Student: The target is a DUF5648 domain-containing protein from Bdelloidea.

Target sequence: MDLVTVHQGYAISTGNWWRFWLTLSPKAEDNDFNFNKEVFRVYRTAQPNTVPIYAFHSEKNGLKHNILQQSPNNDESGPNFTNDGIMCYAFSGPHDAPGLIPIYRFWADASYYNDIPGRRYLLSPQKEPEEGAGWEFDKVAFYAFPPAE

Starting minibinder sequence: SWKDAPKIRWDEYSPEIKEMMREIMKTPEYQAARLKIAKEAKSIEEFGHRSDYVLYRMLQKQLAQ

In silico complex, binder last:
């Protein structure tokens, strides 16, 4: 089994806590994120019944934010996102493997940030995100394994 | 104290109340409090809970006029 953990970082140095970054390799990231949350587990390489999961990022003045999605097209994430390619492999349906949980996608209005127009995105294995108020539910982005116990 | 505040569920608020909260989130007062919490908090859960408490208090103040 080639399960790996997706880590979530948050930006503390900018005063804009709503910036998040998702990565398999938090120590390899050269950025201002504090990686203190393990959110779900995925496959690094293709496995039976998996689909590719793409990472898209938005960046302005060195301040960056990313999301993960099943579509290789940026029309889900919007025109200000760049496709960084396949980051990992996960599932499109809840029964494609045993033990899957839904990974919910949320968005927040850019008016909260004052410095970047457009949307911020959040992936959460919880329907009520721990990140606080203001996150509007969008859809189940994909299905993955819960974080390690 | 924020530790005693009830859990905030965003999807349970009416569209009108959500709009008021969004306007509060734009204020310098809220953003300064949020920045302070971001520097102090030791977890995402603490950050979210404390930030929501500030938001709730500011909302109640506006509703009381």
């Amino acid at each position: 089994m080639d399960l790996v953990t997706v880590h979530q970082g948050y930006a503390i140095s900018t005063g804009n806590w709503w910036r998040f970054w998702l990565t398999l390799s938090p120590k390899a990231e050269d950025n201002d994120f504090n990686f203190n949350k393990e959110v779900f587990r995925v496959y690094r390489t293709a496995q039976p019944n998996t689909v590719p999961i793409y990472a898209f990022h938005s960046e302005k003045n060195g301040l960056k934010h990313n999301i993960l999605q099943q579509s290789p097209n940026n029309d889900e994430s919007g025109p200000n996102f760049t496709n960084d390619g396949i980051m990992c492999y996960a599932f499109s349906g809840p029964h494609d493997a045993p033990g899957l949980i839904p990974i919910y996608r949320f968005w927040a209005d850019a008016s909260y940030y004052n410095d970047i127009p457009g949307r911020r995105y959040l992936l959460s294995p919880q329907k009520e995100p721990e990140e606080g108020a203001g996150w509007e539910f969008d859809k189940v982005a994909f299905y993955a394994f819960p974080p390690a116990e | 104290s924020w530790k005693d505040a009830p859990k905030i569920r965003w999807d349970e608020y009416s569209p009108e109340i959500k709009e008021m909260m969004r306007e509060i989130m734009k204020t310098p007062e809220y953003q300064a409090a949020r920045l302070k919490i971001a520097k102090e908090a030791k977890s995402i859960e603490e950050f979210g809970h404390r930030s929501d408490y500030v938001l709730y208090r500011m909302l109640q103040k506006q509703l009381a006029q």

All structures, and all verdicts on whether binding rises, falls or holds, are computed rather than measured.

Good or bad for binding: Glu45 to Lys together with Leu63 to Lys in the binder?

Tutor: Good, by prediction, and this mutant becomes the reference, the design that we build on and compare against. Both positions are in helix 3. Residue 45 rests against target Glu130 before and after, so lysine plausibly relieves repulsion between two acids. Residue 63 has no steady target contact either way, but the mutations come together, so neither gets sole credit. Elsewhere, binder Gln31, Arg34 and Ala38 lose contacts with target Tyr112, Trp18 and Trp17, respectively.

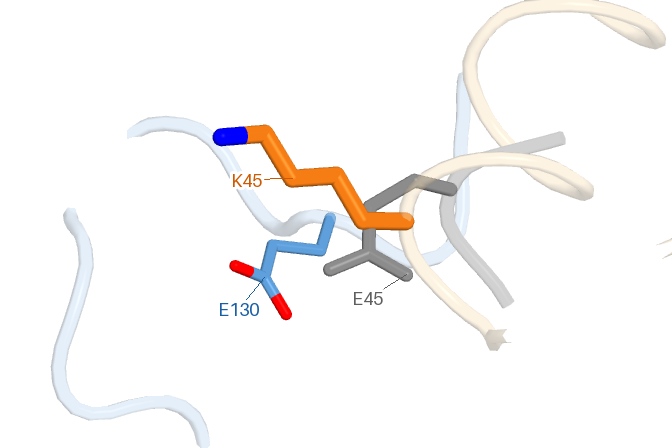
Glu45 to Lys beside target Glu130, with the old side chain gray, the new one orange and the target blue. These views use one predicted model apiece and draw its polar contacts as dashes; the text counts only contacts that most of the models share.

Student: Is the Ala38 to Met version a better binder than the reference?

Tutor: No, it is predicted to be far poorer. In the reference, Ala38 in helix 2 sits against target Ile12. With methionine, the binder cannot be placed reliably, so there are no new contacts to read. A spot that suits a methyl group may not take a long side chain without disturbing its surroundings.

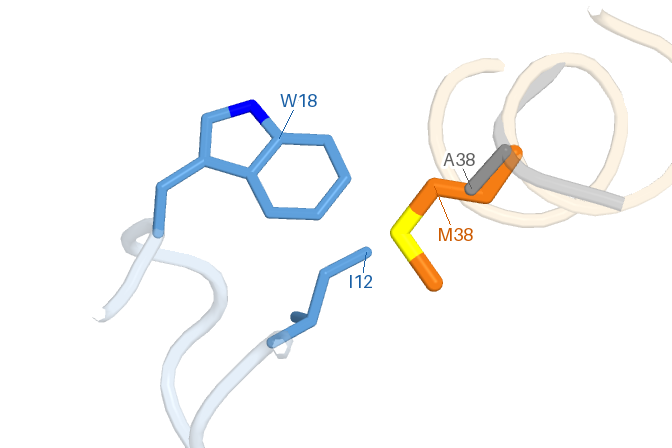
Ala38 to Met, laid onto the reference pose, near target Ile12 and Trp18.

Student: How is the thermodynamic favourability of binding affected by Lys7 to Gln with Arg34 to Phe?

Tutor: It is computed to drop sharply, with no dependable binding arrangement. In the reference, the binder's loop residue Lys7 only grazes target Glu128 and Pro129, while Arg34 in helix 2 hydrogen-bonds to the backbone of target Asn16. Phenylalanine cannot make that bond, and the pair removes two positive charges. Either mutation could be responsible.

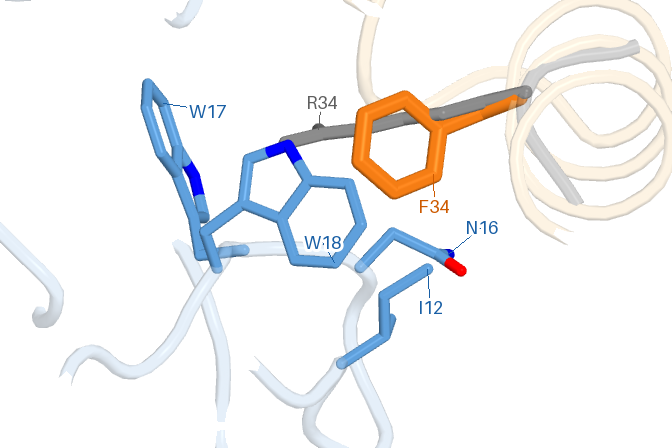
Arg34 to Phe, laid onto the reference pose, with target Ile12, Asn16, Trp17 and Trp18.

Student: Is Lys7 to Leu with Arg34 to Phe good or bad for binding?

Tutor: Very bad, the prediction says, and again the binder's placement is uncertain. Leucine offers no charge to target Glu128, and phenylalanine still has no donor for the target's Asn16 backbone. Suspicion falls on the shared Arg34 to Phe, but both mutants also remove Lys7, so the cause is not isolated.

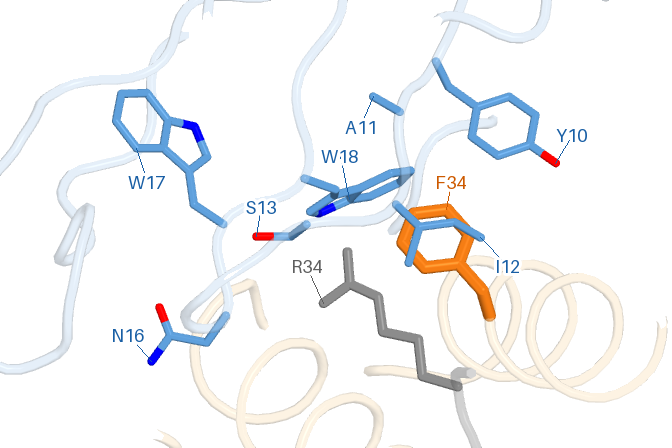
Arg34 to Phe among target residues including Tyr10, Ile12, Asn16 and Trp18.

Student: Does the Asp52 to Leu version bind better than the reference?

Tutor: No, it is expected to bind far worse. Asp52 in helix 3 lies against target Gly132 and Ala133 and hydrogen-bonds to the latter's backbone. The mutant yields no trustworthy complex. Leucine has a similar branched shape but no hydrogen-bond acceptor in its side chain, so it probably leaves that backbone without a partner.

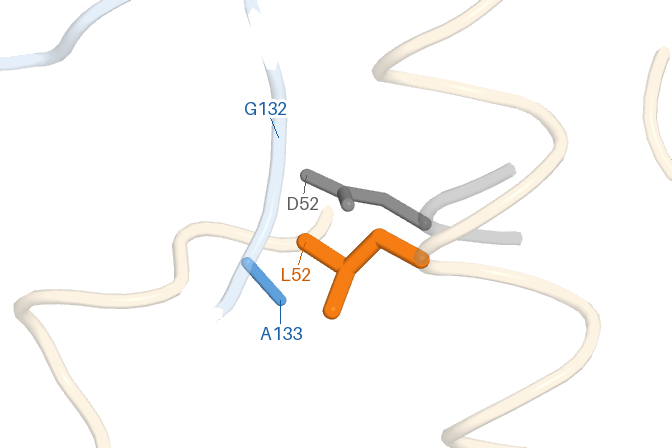
Asp52 to Leu beside target Gly132 and Ala133.

Student: What does Lys7 to Arg do to the favourability of binding?

Tutor: It goes up in the prediction, and this mutant is the new reference. Where lysine only brushes target Glu128 and Pro129, arginine hydrogen-bonds to the backbone of target Pro129 and Glu130. It keeps the positive charge, and its longer reach and several donors likely suit the carbonyls of this loop. Binder Arg34 also regains its contact with target Trp18.

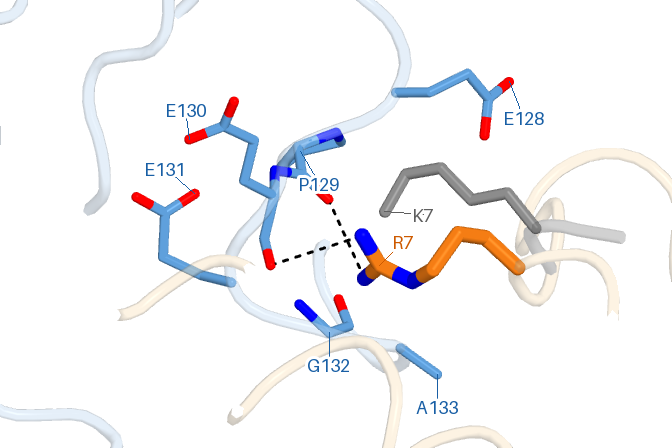
Lys7 to Arg along the target loop from Glu128 to Ala133.

Student: Good or bad for binding: Ile44 to Leu?

Tutor: Bad, by a large predicted margin. Ile44 in helix 3 nestles against target Tyr10 and Glu131, whereas the leucine mutant has no reliable placement. The two side chains match in size and are both hydrophobic, which suggests that shape matters here: isoleucine branches next to the backbone, leucine one carbon further out.

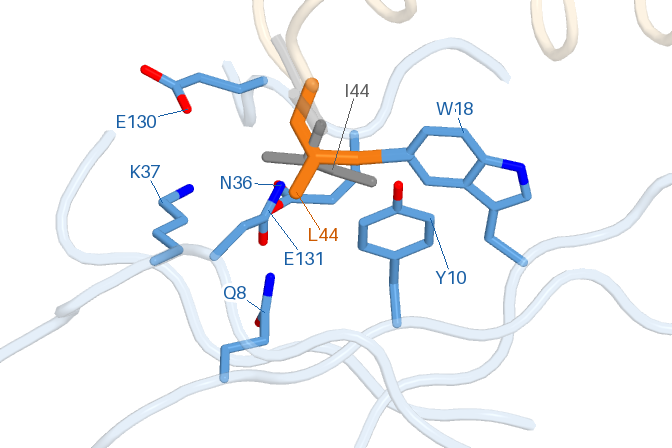
Ile44 to Leu with target residues including Tyr10, Lys37 and Glu131.

Student: Is the binder with Phe47 to Ile better than the reference?

Tutor: Yes, it is predicted to be far better, and it takes over as the reference. Position 47, in helix 3, switches partners: phenylalanine leans on target Trp17, and isoleucine on target Tyr10. The smaller, branched side chain may let the helix settle more snugly against the strand carrying that tyrosine.

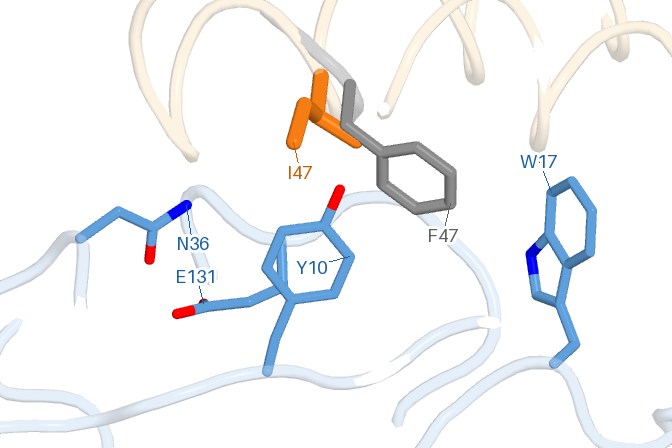
Phe47 to Ile with target Tyr10, Trp17, Asn36 and Glu131.

Student: How does the favourability of binding respond to Trp10 to Phe?

Tutor: It falls steeply in the model. Either ring at this binder loop position covers target Ala133, Gly134 and Glu136, but only tryptophan has the ring NH to hydrogen-bond with that glutamate. Losing the bond is the likeliest cause, although binder Met25 also trades target Tyr113 for Gly134.

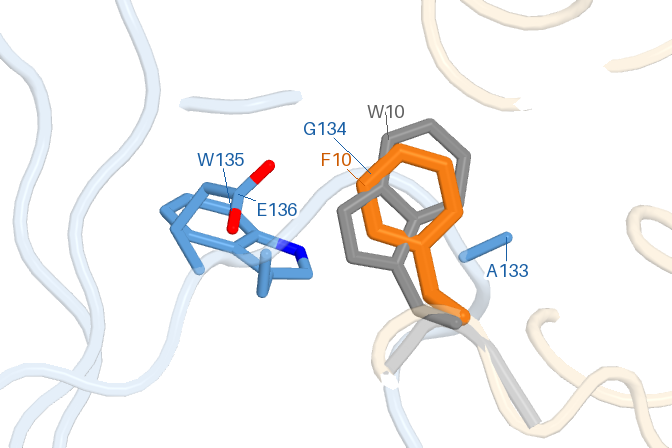
Trp10 to Phe beside target Ala133, Gly134, Trp135 and Glu136.

Student: On the present reference, is Ala38 to Met good or bad for binding?

Tutor: Very bad again, as computed. Ala38 still touches target Ile12, and methionine again leaves the complex poorly defined. Having Arg7 and Ile47 in the binder does not appear to make the extra bulk any easier to accommodate.

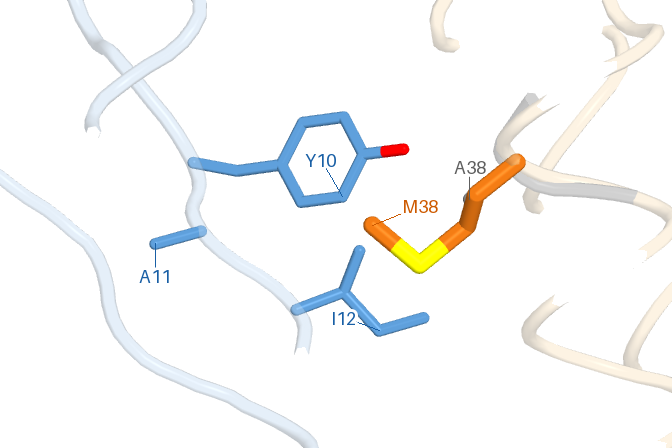
Ala38 to Met, laid onto the reference pose, near target Tyr10, Ala11 and Ile12.

Student: Does combining Gln31 to Asn with Ala38 to Met give a better binder than the reference?

Tutor: No, a much poorer one is predicted. In helix 2, Gln31 only skims target Gly15 and Tyr113, whereas Asn31 contacts target Tyr113 and Trp17 and hydrogen-bonds to the latter. Met38 reaches target Tyr10 and Trp17 as well as Ile12, and binder Met25 picks up target Gly134. However, binder Lys18 loses its salt bridge to target Glu136, and binder Lys45 leaves target Glu130. The local gains may come at the expense of the fit elsewhere, though the effect of Asn31 cannot be separated out.

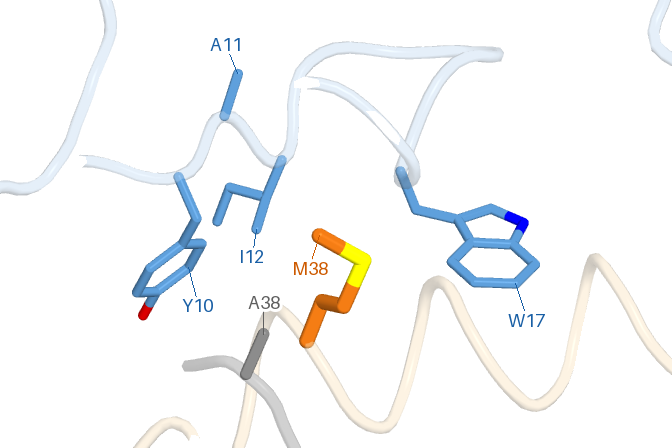
Ala38 to Met with target Tyr10, Ala11, Ile12 and Trp17.

Student: How is the favourability of binding affected by Arg7 to Trp?

Tutor: It is predicted to go down a long way. In the current reference, Arg7 hydrogen-bonds to the backbone of target Glu130, while tryptophan merely rests against that residue. A large neutral ring seems a poor substitute for a flexible, positive donor beside this acidic loop.

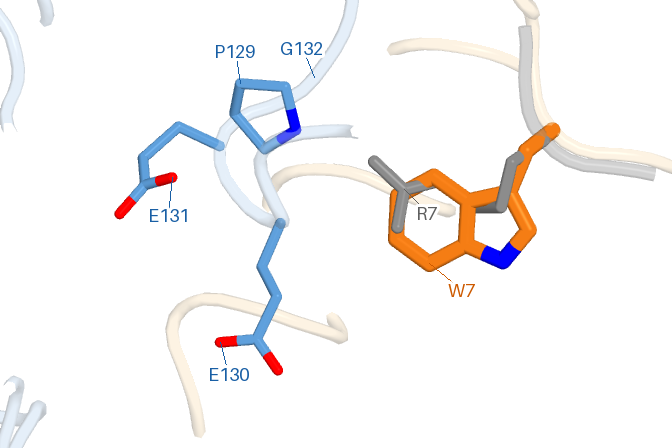
Arg7 to Trp beside target Pro129, Glu130, Glu131 and Gly132.

Student: Good or bad for binding: Ile8 to Asn?

Tutor: Bad, with a large computed loss. Ile8, in the binder's loop, makes a nonpolar contact with target Ala133, and the mutant gives no credible docked structure. Polar asparagine is presumably a poor partner for alanine's methyl group, and it might also unsettle the loop carrying binder Arg7 and Trp10.

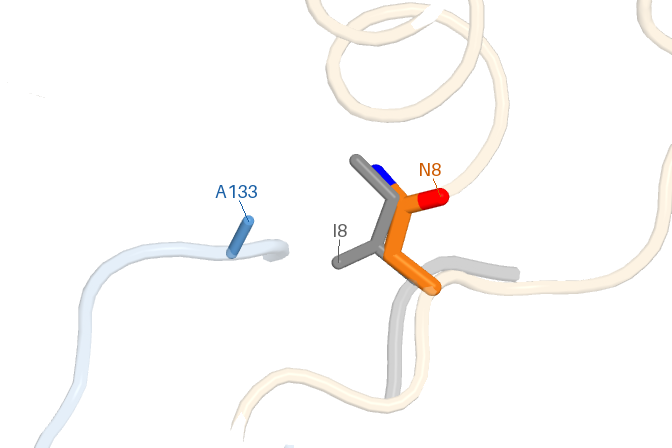
Ile8 to Asn, laid onto the reference pose, beside target Ala133.

Student: Is the Arg22 to Glu version a better binder than the reference?

Tutor: No, it is modelled as far poorer, and where it would sit is unclear. Arg22 in helix 1 lies against target Tyr112 and forms a salt bridge with target Glu136. Reversing the charge would put two acids together, probably turning attraction into repulsion.

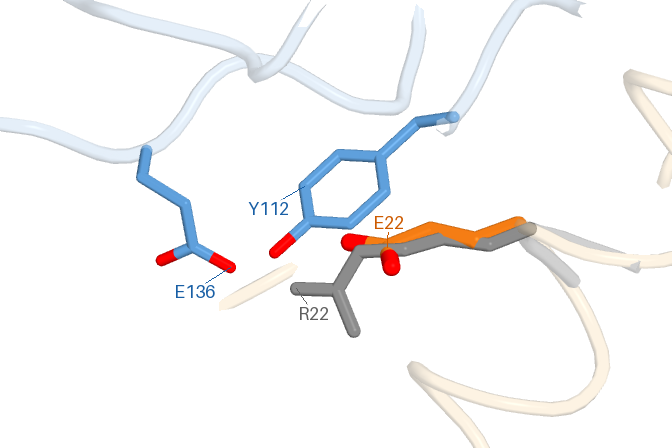
Arg22 to Glu, laid onto the reference pose, with target Tyr112 and Glu136.

Student: What happens to the favourability of binding with Ile44 to Pro?

Tutor: The predicted drop is large. Ile44 now contacts target Tyr10, Lys37 and Glu131. Proline keeps the last two but exchanges Tyr10 for target Asn36. Binder Ala38 also parts from target Ile12, while binder Met25 gains target Trp18 and binder Arg34 hydrogen-bonds to target Tyr10. Taken with the leucine mutant, this suggests that isoleucine's particular fit against the tyrosine is hard to replace.

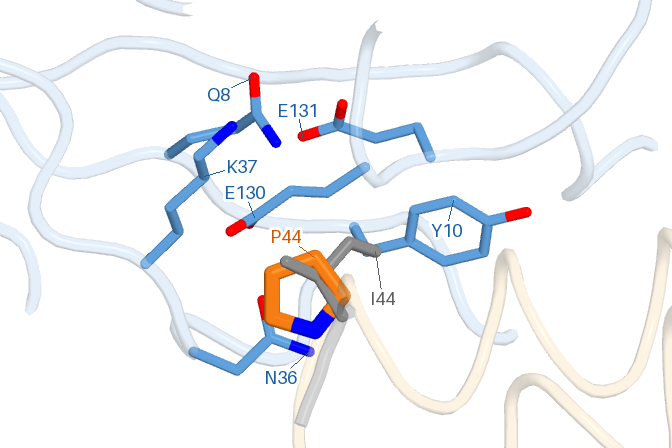
Ile44 to Pro with target residues including Tyr10, Asn36, Lys37 and Glu131.

Student: Is His49 to Asp good or bad for binding?

Tutor: Very bad, according to the prediction. His49 in helix 3 has only a glancing contact with target Glu130. With aspartate the binder shifts, and residue 49 just reaches target Tyr113. Binder Arg9, Met25 and Arg34 lose their packing against target Glu128, Tyr113 and Trp18, respectively. Repulsion from the acidic loop could drive the shift, but such faint contacts at position 49 do not settle it.

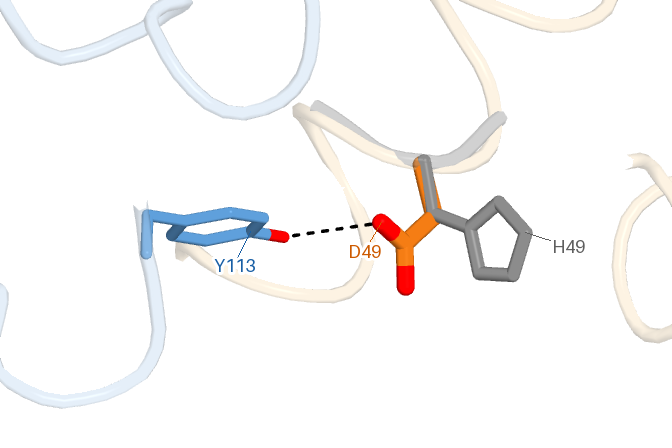
His49 to Asp near target Tyr113, with the old binder laid onto the new pose.

Student: Which design is best overall?

Tutor: The one carrying Lys7 to Arg, Glu45 to Lys, Phe47 to Ile and Leu63 to Lys. It is predicted to bind far better than the starting design, and its interface is modelled with confidence.

Final sequence: SWKDAPRIRWDEYSPEIKEMMREIMKTPEYQAARLKIAKEAKSIKEIGHRSDYVLYRMLQKQKAQ

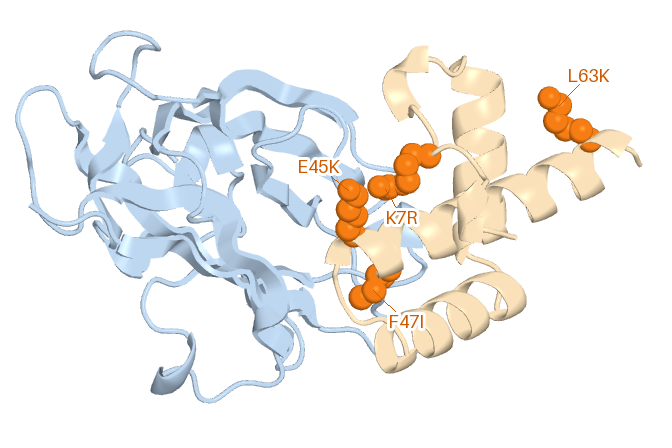
The whole final complex, with the target pale blue, the binder pale orange and the side chains that differ from the start as orange spheres.

Student: What does this target want from a binder?

Tutor: The predictions favour positive charges and hydrogen-bond donors along the target's acidic stretch from Glu128 to Glu136. Binder Arg9 pairs with target Glu128, binder Arg7 and Lys45 meet target Glu130, and binder Trp10, Lys18 and Arg22 converge on target Glu136. In between, target Ala133 is best served by a nonpolar neighbour, binder Ile8, and an acceptor for its backbone, binder Asp52.

Around target Tyr10 and Ile12, they favour compact hydrophobic shapes: isoleucine at binder positions 44 and 47, and alanine at 38. Binder Arg34 looks worth keeping, although it is never changed alone.

They argue against acids at binder positions 22 and 49, methionine's bulk at 38, a polar residue at 8, reshaping 44, and giving up the hydrogen bonds at 7, 10 and 52 for packing alone.